# Fitting a nanobody to a winged helix-turn-helix regulator

The site on this winged helix-turn-helix transcriptional regulator from Actinomycetota poses a problem of mixed chemistry. Its largely helical surface sets leucine, valine and isoleucine among arginines and acidic side chains, so a binder has to cover nonpolar patches while leaving nearby charges either paired or exposed to water.

The binder is a 124-residue nanobody. All structures and outcomes here are computed from modelled interfaces, and none is measured.

Target sequence: MTDDALERVGTALADPTRRRILLVLLDRGAYPAELADALGAGRTNISNHLACLRGCGLVRATREGRQVRYELSSPRLAHALADLIDLELEVEQHHNDLDGRG

Starting nanobody: QVQLVESGGGLVQAGDSLRVSCAGSGFITSRNTLGWFRQAPGKEREFVASILLDDITLYADSVRGRFTISRDNAESMMYLQMNSLKPEDTAVYYCAARRASRPGSFLPGVWDYWGQGTQVTVSS

Predicted complex (target, then binder):
Amino acid sequence: MTDDALERVGTALADPTRRRILLVLLDRGAYPAELADALGAGRTNISNHLACLRGCGLVRATREGRQVRYELSSPRLAHALADLIDLELEVEQHHNDLDGRG
Amino acid sequence: QVQLVESGGGLVQAGDSLRVSCAGSGFITSRNTLGWFRQAPGKEREFVASILLDDITLYADSVRGRFTISRDNAESMMYLQMNSLKPEDTAVYYCAARRASRPGSFLPGVWDYWGQGTQVTVSS
């Protein structure tokens, strides 16, 4: 019951750092140091998020000598993320006001 | 359709700074990946920098730490601030745009829209 791909993807996208990691990996495979640099984040923080993403099956790691290169786990995930990015949502203005945010 | 127009190129001396700009029409910059490429005489067009969704910036190793890409979505503008310029930076600089959902922003072949280019010349 906890193997639902929708829940795993939704949880990852709700986290700002994991979402940004997925955006970089949608563009290209990357090493943890490159992700940390691109996102302005600590390497330990990036490594912890990558461990979560790998454990949820959203990224895969390939050993390249002394470095580990990360990429999205499948072309199907890449297509799903691309489709989500292309969504155009019409959010009612009063909805944001009721949530206390604009 | 989308039109991109570069400006701000010129002749400078090594060590100088220069800022090139890219004006977009058709207003797609908020949902696009934007980037800068350059082409030196006799060479292929090469990646310089890109700015992805959520303003994540990526750079070619040859310019990292010297160049800064940025954008102003409200004004449909993208910029490349070039510091500590070297003669090797001499090239025609092109701005480009593509849908954010496409991979490979470092590859010239995946970009949908290109500007006409602006010449940057760094004298030795």

Numbering runs sequentially along each chain and follows no antibody scheme. The nanobody starts out making contact mainly through two of its variable loops, CDR2 and CDR3. Each round applies several replacements, always in the binder, to the current lead, meaning the best design so far.

## Round 1

Aspartate 54 goes to arginine, arginine 99 to proline, serine 101 to tyrosine and serine 105 to threonine. The first two originally form salt bridges with target Arg20 and Asp86 respectively. Ser101 rests against target Ala82, and Ser105 hydrogen-bonds to target Asp27 and Arg28.

The variant comes out far behind in the prediction, with no reliable placement on the target. Arg54 may repel target Arg20, and proline may distort CDR3, but neither effect is isolated.

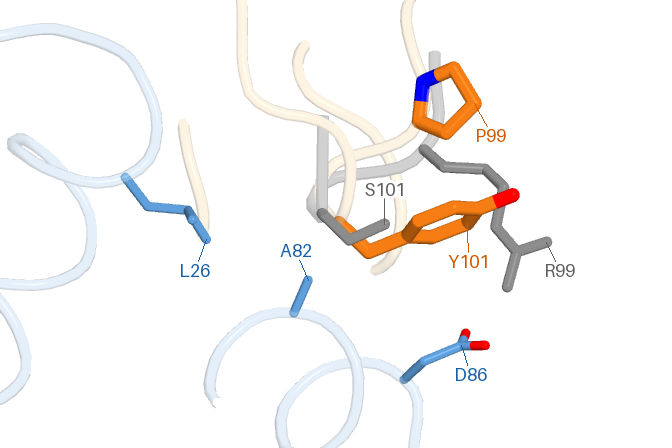
Serine 101 to tyrosine and arginine 99 to proline near target Leu26, Ala82 and Asp86, with old side chains gray, new ones orange and target residues blue. The close-ups each come from a single predicted structure, whose polar contacts are dashed; the discussion ignores those that don't recur across predictions.

## Round 2

The replacements are leucine 52 to valine, glycine 104 to phenylalanine and serine 105 to glycine. All three original residues meet target Asp27, Leu52 by packing and the others by hydrogen bonds.

In the prediction this design falls far behind the current lead, and its position is uncertain. Gly104 bonds backbone to backbone with the target, a close approach that may leave no room for a ring.

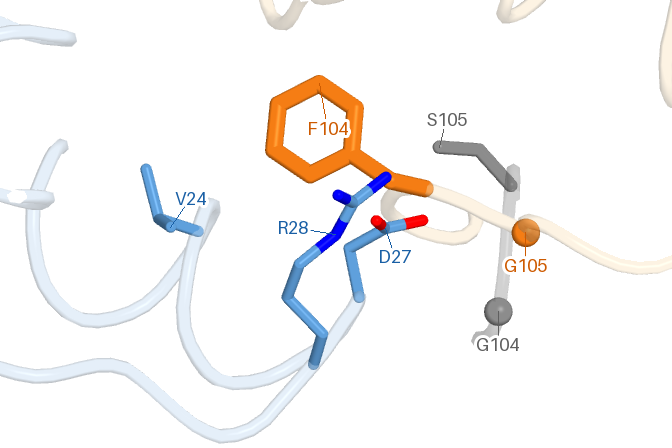
Glycine 104 to phenylalanine and serine 105 to glycine, overlaid on the earlier pose beside target Val24, Asp27 and Arg28.

## Round 3

This round changes leucine 53 to threonine, isoleucine 56 to phenylalanine and arginine 99 to tyrosine. Leu53 covers target Leu23 and Ile85, Ile56 nestles among target Arg20, Leu23, Val24 and Leu39, and Arg99 pairs with target Asp86.

The prediction puts the variant far behind and finds no convincing fit. Threonine offers less nonpolar surface while phenylalanine needs more space, so both could spoil the hydrophobic packing.

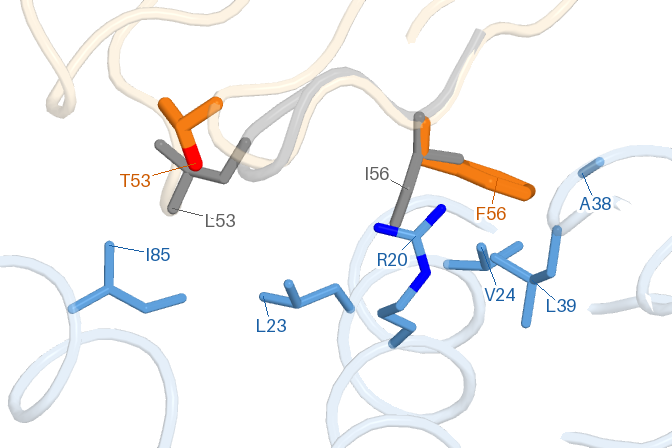
Isoleucine 56 to phenylalanine and leucine 53 to threonine, overlaid on the earlier pose near target Leu23, Val24, Leu39 and Ile85.

## Round 4

Leucine 52 goes to arginine, isoleucine 56 to phenylalanine and proline 103 to glycine. Leu52 lies against target Asp27, Ile56 fills the patch around target Val24, and Pro103 grazes target Leu26 and Asp27.

This combination lands far behind in the prediction. Without a dependable pose, nothing shows that the arginine reaches the nearby aspartate. Crowding in CDR2 or a looser CDR3 could be responsible.

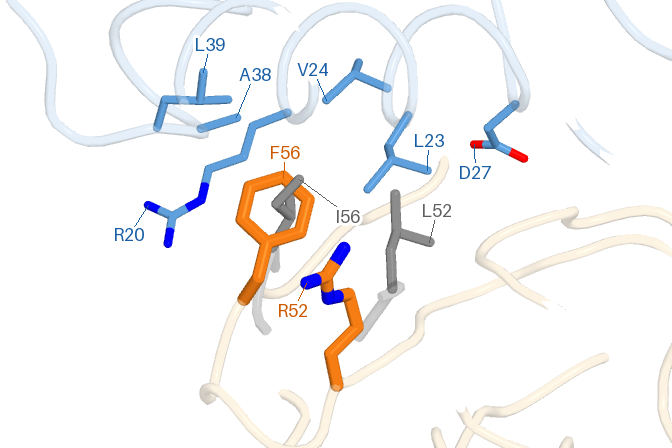
Isoleucine 56 to phenylalanine and leucine 52 to arginine near target Arg20, Leu23, Val24 and Asp27.

## Round 5

Here leucine 58 changes to arginine, arginine 98 to isoleucine and arginine 99 to lysine. Leu58 leans on target Arg28, while the two binder arginines pair with target Asp27 and Asp86 respectively.

The design comes out far behind, with no settled arrangement in the prediction. One plausible cause is the positive charge introduced beside target Arg28.

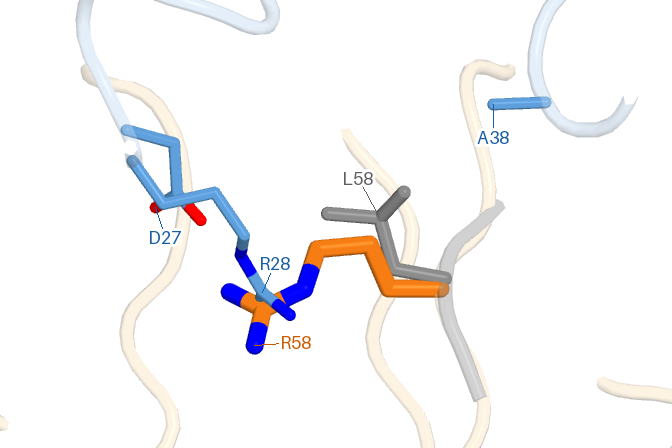
Leucine 58 to arginine, overlaid on the earlier pose beside target Asp27, Arg28 and Ala38.

## Round 6

The replacements are arginine 31 to lysine, isoleucine 56 to phenylalanine, arginine 99 to asparagine and proline 103 to tyrosine. Arg31, in CDR1, brushes target residues 85 to 88, and Ile56 occupies the hydrophobic patch. Arg99 pairs with target Asp86, and Pro103 skims target Leu26 and Asp27.

The variant trails far behind in the prediction and cannot be placed reliably. Phe56 recurs from rounds 3 and 4, which casts suspicion on its bulk, though it is never tested alone.

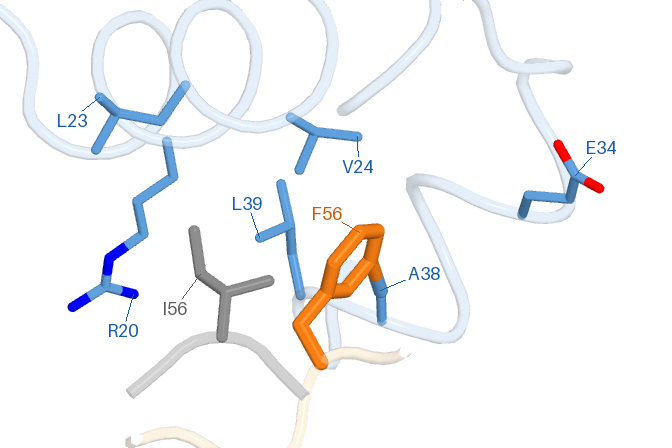
Isoleucine 56 to phenylalanine among target Arg20, Leu23, Val24 and Leu39.

## Round 7

Aspartate 54 goes to asparagine, serine 101 to leucine and phenylalanine 106 to leucine. Asp54 forms a salt bridge with target Arg20, Ser101 touches target Ala82, and Phe106 lies against target Arg28.

This design comes out behind in the prediction. Asn54 only grazes target Arg20 and Leu23, Leu101 meets target Ala82 and Asp86, and Leu106 stays on target Arg28. Binder Leu58 also reaches target Val24. The added packing may not repay the loss of the salt bridge or of the aromatic ring, a good partner for arginine's flat, charged end.

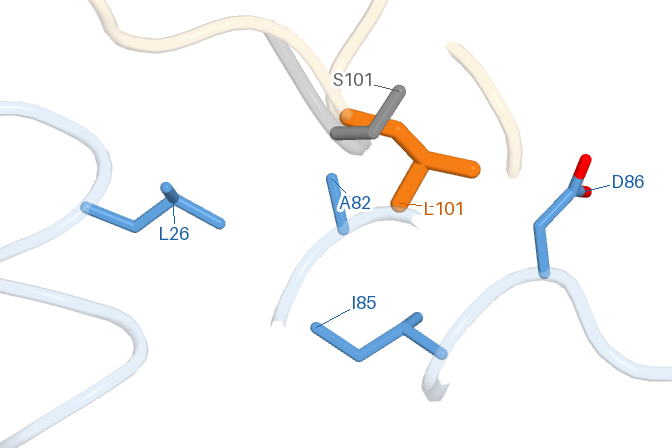
Serine 101 to leucine near target Leu26, Ala82, Ile85 and Asp86.

## Round 8

This round changes leucine 52 to isoleucine, arginine 98 to valine, serine 105 to threonine and phenylalanine 106 to tyrosine. Leu52 touches target Asp27 and Arg98 pairs with it, Phe106 covers target Arg28, and Ser105 hydrogen-bonds to both target residues.

The variant comes out ahead in the prediction and becomes the current lead, carrying all four replacements forward. Ile52 and Tyr106 retain their predecessors' contacts, Thr105 keeps the hydrogen bonds while adding packing against target Asp27, and Val98 makes no lasting contact.

Elsewhere, binder Asp55 takes over the salt bridge to target Arg20 from Asp54, and binder Thr57 gains a backbone hydrogen bond with target Ala38. Binder Leu53 loses target Ile85. The gain may come from refining existing contacts, but no single replacement can claim it.

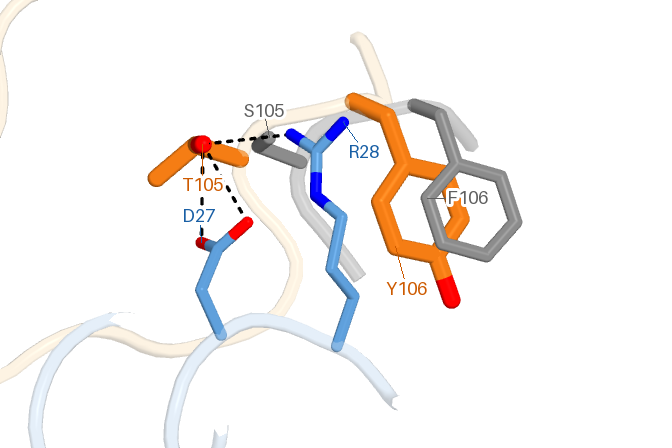
Serine 105 to threonine and phenylalanine 106 to tyrosine beside target Asp27 and Arg28.

## Round 9

Arginine 31 goes to asparagine, isoleucine 56 to phenylalanine, leucine 58 to arginine and glycine 104 to histidine. Arg31 brushes target Glu88, and Ile56 now contacts target Arg20, Leu23 and Ala38. Leu58 rests on target Arg28, and Gly104 bonds to target Asp27.

The prediction leaves this design far behind the new lead, without a credible pose. Earlier suspects coincide here: bulk at binder positions 56 and 104, and charge repulsion at 58.

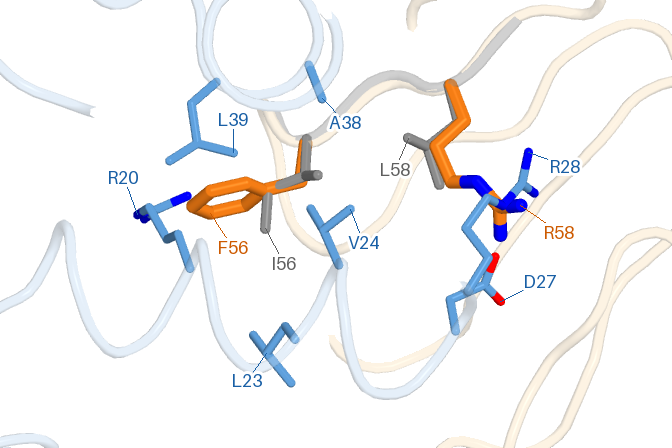
Isoleucine 56 to phenylalanine and leucine 58 to arginine, overlaid on the earlier pose near target Arg20, Leu23, Arg28 and Ala38.

## Round 10

Within CDR2, serine 50 changes to aspartate, aspartate 55 to leucine and leucine 58 to alanine. Ser50 lightly touches target Arg28, Leu58 packs against it, and Asp55 pairs with target Arg20.

The result is far behind in the prediction, with no clear docking position. Shortening Leu58 probably sacrifices packing, and Leu55 cannot form a salt bridge, though either cost is an inference.

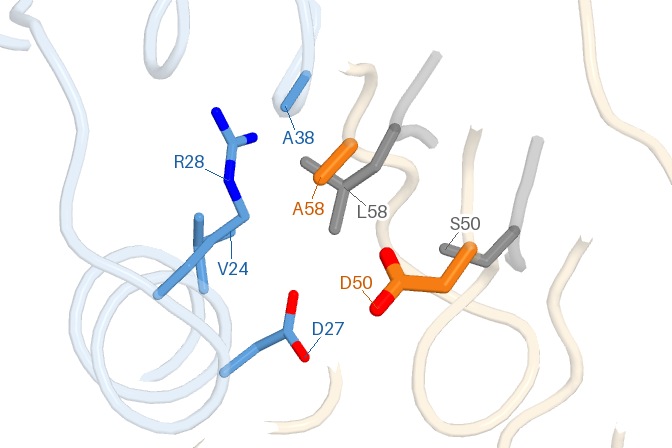
Leucine 58 to alanine and serine 50 to aspartate near target Val24, Asp27, Arg28 and Ala38.

## Round 11

The replacements are arginine 31 to proline, serine 50 to phenylalanine, leucine 53 to tryptophan and tyrosine 106 to phenylalanine. Arg31 skims target Glu88 and Leu53 covers target Leu23. Tyr106 lies on target Arg28, which Ser50 just reaches.

This variant finishes far behind in the prediction, its placement unresolved. Phe106 is compatible with the starting interface, so the new CDR2 rings or the CDR1 proline are likelier causes.

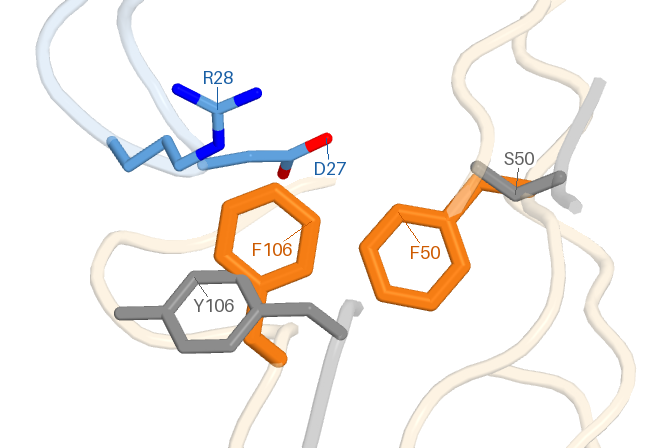
Tyrosine 106 to phenylalanine and serine 50 to phenylalanine beside target Asp27 and Arg28.

## Round 12

Threonine 33 goes to asparagine, aspartate 54 to glycine and threonine 57 to alanine. Neither Thr33 nor Asp54 has a steady target contact in the current lead, while Thr57 bonds backbone to backbone with target Ala38.

The prediction places this design ahead, and all three replacements pass into the new lead. Asn33 has no lasting contact, Gly54 grazes target Arg20 and Leu23, and Ala57 only brushes target Ala38.

Their neighbours gain more. Binder Leu53 recovers target Ile85, and Ile56 trades target Ala38 for Val24 and Leu39, although binder Asp55 loses its salt bridge. Smaller residues may let CDR2 settle onto the hydrophobic patch, but their contributions cannot be separated.

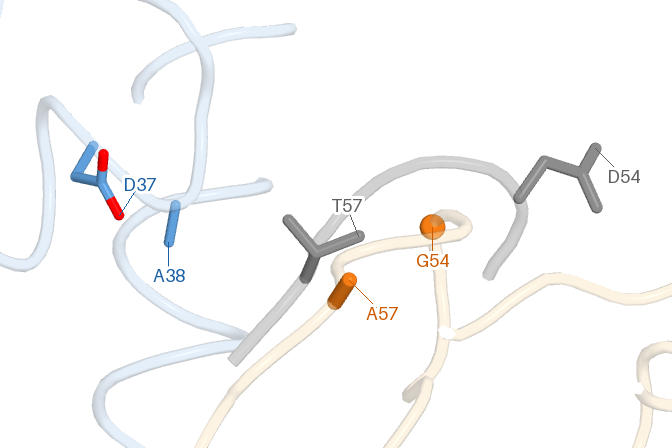
Threonine 57 to alanine and aspartate 54 to glycine, shown with target Asp37 and Ala38.

## Round 13

This round changes arginine 31 to lysine, leucine 53 to phenylalanine, arginine 99 to serine and arginine 102 to proline. Arg31 now forms a salt bridge with target Glu88, and Leu53 spans target Leu23 and Ile85. Arg99 and Arg102 graze target Asp86 and Asp27 respectively.

The variant drops far behind in the prediction. Phe53 keeps both packing partners and Pro102 remains marginal, but Lys31 and Ser99 have no steady contact. Binder Arg64 loses target Asp37, and Ser101 loses target Ala82. These losses seem to outweigh new contacts from binder Phe47 to target Arg28 and binder Asp55 to target Arg20.

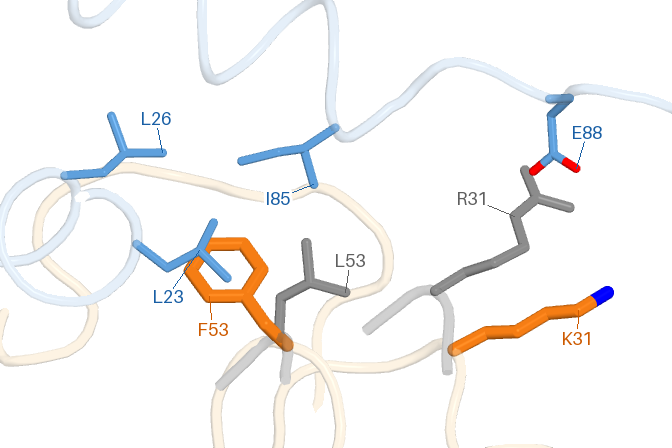
Leucine 53 to phenylalanine and arginine 31 to lysine near target Leu23, Leu26, Ile85 and Glu88.

## Round 14

Leucine 58 goes to tyrosine, serine 101 to glutamine, proline 103 to asparagine and threonine 105 to tryptophan. Leu58 meets target Arg28, and Pro103 rests on target Leu26. Ser101 touches target Ala82 and Ile85 and hydrogen-bonds to Asp86, while Thr105 bonds to target Asp27 and Arg28.

In the prediction the design is far behind and lacks a trustworthy pose. Every replacement enlarges a residue already in contact, so crowding is a reasonable guess.

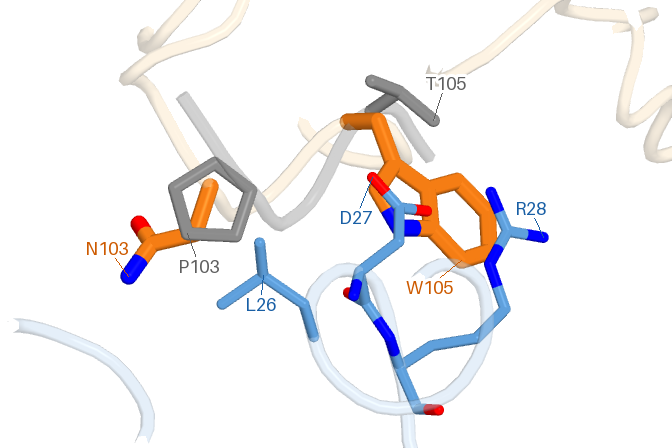
Threonine 105 to tryptophan and proline 103 to asparagine, overlaid on the earlier pose beside target Leu26, Asp27 and Arg28.

## Round 15

The replacements are arginine 31 to glycine, arginine 99 to histidine, serine 101 to phenylalanine and tyrosine 106 to arginine. Arg31 pairs with target Glu88, and Tyr106 covers target Arg28. Ser101 hydrogen-bonds to target Asp86, which Arg99 only skims.

The design comes out far behind in the prediction, and its pose shifts. Gly31 and His99 make no stable contact, while Phe101 meets target Leu26 and Ile85 without the hydrogen bond. Binder Arg106 and Arg64 both sit near target Arg28, suggesting repulsion. Arg64 also loses its salt bridge, and binder Ile52 and Leu58 leave target Asp27 and Arg28.

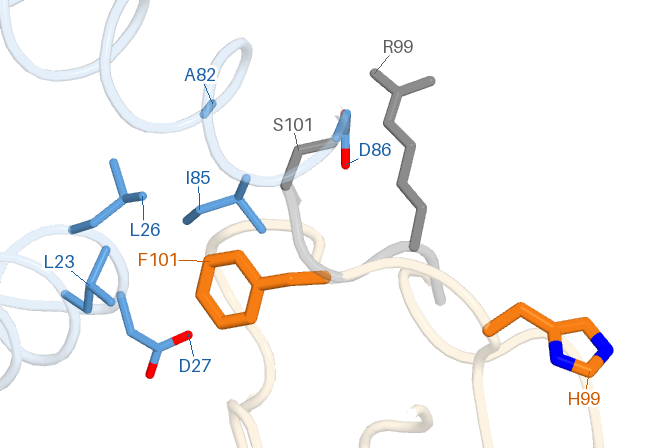
Serine 101 to phenylalanine and arginine 99 to histidine near target Leu26, Ala82, Ile85 and Asp86.

## Round 16

Threonine 29 changes to serine, asparagine 32 to tyrosine, asparagine 33 to lysine and isoleucine 52 to leucine. The three CDR1 residues have no steady target contact, and Ile52 lies against target Val24 and Asp27.

The prediction ranks this variant far behind. Ser29 and Tyr32 add no contacts, and Leu52 keeps both partners. Lys33 gains a salt bridge with target Asp27, while binder Thr105 loses its hydrogen bond to target Arg28. Lysine may disturb that network, but the contacts do not explain so large a drop.

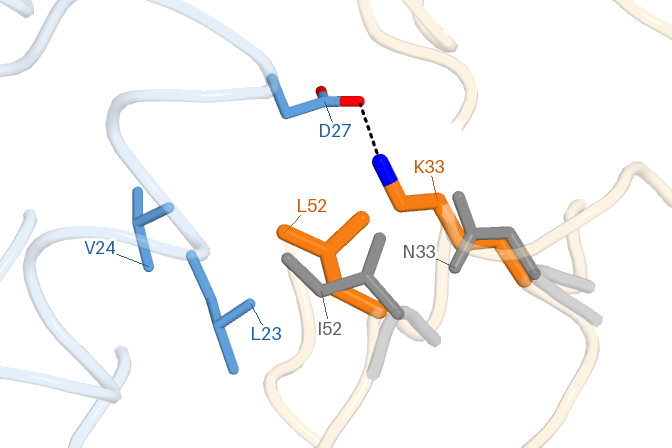
Isoleucine 52 to leucine and asparagine 33 to lysine near target Leu23, Val24 and Asp27.

## Round 17

Alanine 57 goes to valine, serine 101 to tyrosine and glycine 104 to aspartate. Ala57 grazes target Ala38, Ser101 sits against target Ala82, Ile85 and Asp86, and the Gly104 backbone bonds to target Asp27.

This combination falls far behind in the prediction, with no dependable fit. Asp104 would bring bulk and negative charge beside target Asp27, and tyrosine may be too large for the serine's place.

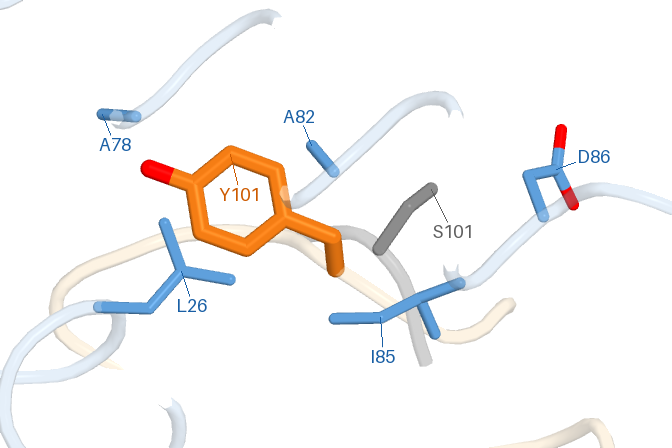
Serine 101 to tyrosine near target Leu26, Ala78, Ala82, Ile85 and Asp86.

## Round 18

The replacements are leucine 53 to glycine, leucine 58 to glycine, alanine 100 to arginine and threonine 105 to isoleucine. Leu53 covers target Leu23 and Ile85, Leu58 meets target Arg28, Ala100 brushes target Ile85, and Thr105 bonds to target Asp27 and Arg28.

The variant ends up far behind in the prediction and has no well-defined pose. Removing two packing side chains and a hydrogen-bonding hydroxyl probably strips away too much of the interface.

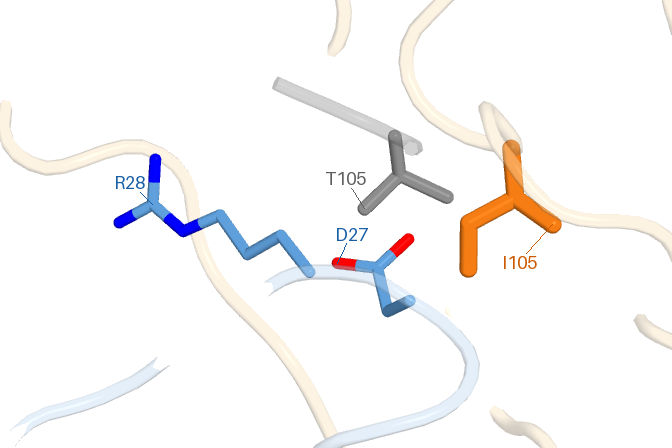
Threonine 105 to isoleucine beside target Asp27 and Arg28.

## The resulting design

The lead from round 12 is the best overall, far ahead of the start in the prediction. It carries Ile52, Val98, Thr105 and Tyr106 from round 8, plus Asn33, Gly54 and Ala57 from round 12.

Final nanobody: QVQLVESGGGLVQAGDSLRVSCAGSGFITSRNNLGWFRQAPGKEREFVASIILGDIALYADSVRGRFTISRDNAESMMYLQMNSLKPEDTAVYYCAAVRASRPGTYLPGVWDYWGQGTQVTVSS

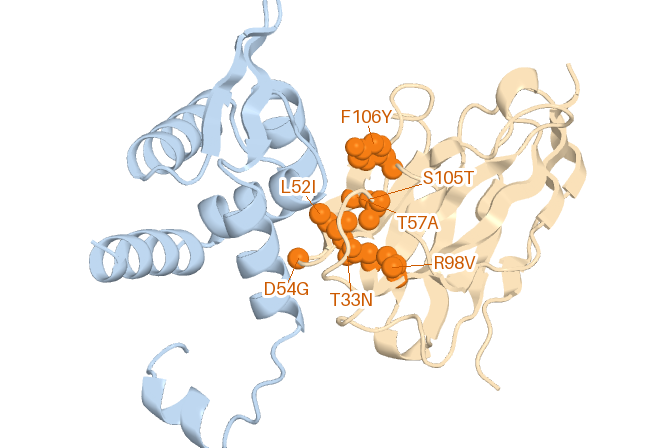
The whole final complex, with the target pale blue, the binder pale orange and side chains that differ from the start as orange spheres.

## What this target wants from a binder

Because replacements always come in groups, preferences at single positions are inferences. The predictions favor medium-sized aliphatic side chains in CDR2: Ile52 on target Val24 and Asp27, Leu53 on target Leu23 and Ile85, Ile56 among target Arg20, Leu23, Val24 and Leu39, and Leu58 on target Arg28. Small neighbours at binder positions 54 and 57 appear to suit that packing.

In CDR3, they favor Gly104 for backbone bonding to target Asp27, a small hydroxyl side chain at 105 for target Asp27 and Arg28, and an aromatic ring at 106 over that arginine. Compact Ser101 fits against target Ala82, Ile85 and Asp86, and Pro103 against target Leu26.

Binder Arg31 and framework Arg64 supply salt bridges to target Glu88 and Asp37, whereas those to target Arg20 and Asp27 appear dispensable. Binder Asp61 remains near target Glu34, a possible repulsion left untested.

The predictions disfavor combinations that put a ring at binder position 56, any side chain at 104, bulk at 101 or 105, or positive charge beside target Arg28, as well as those that cut back the binder's leucines at 53 and 58.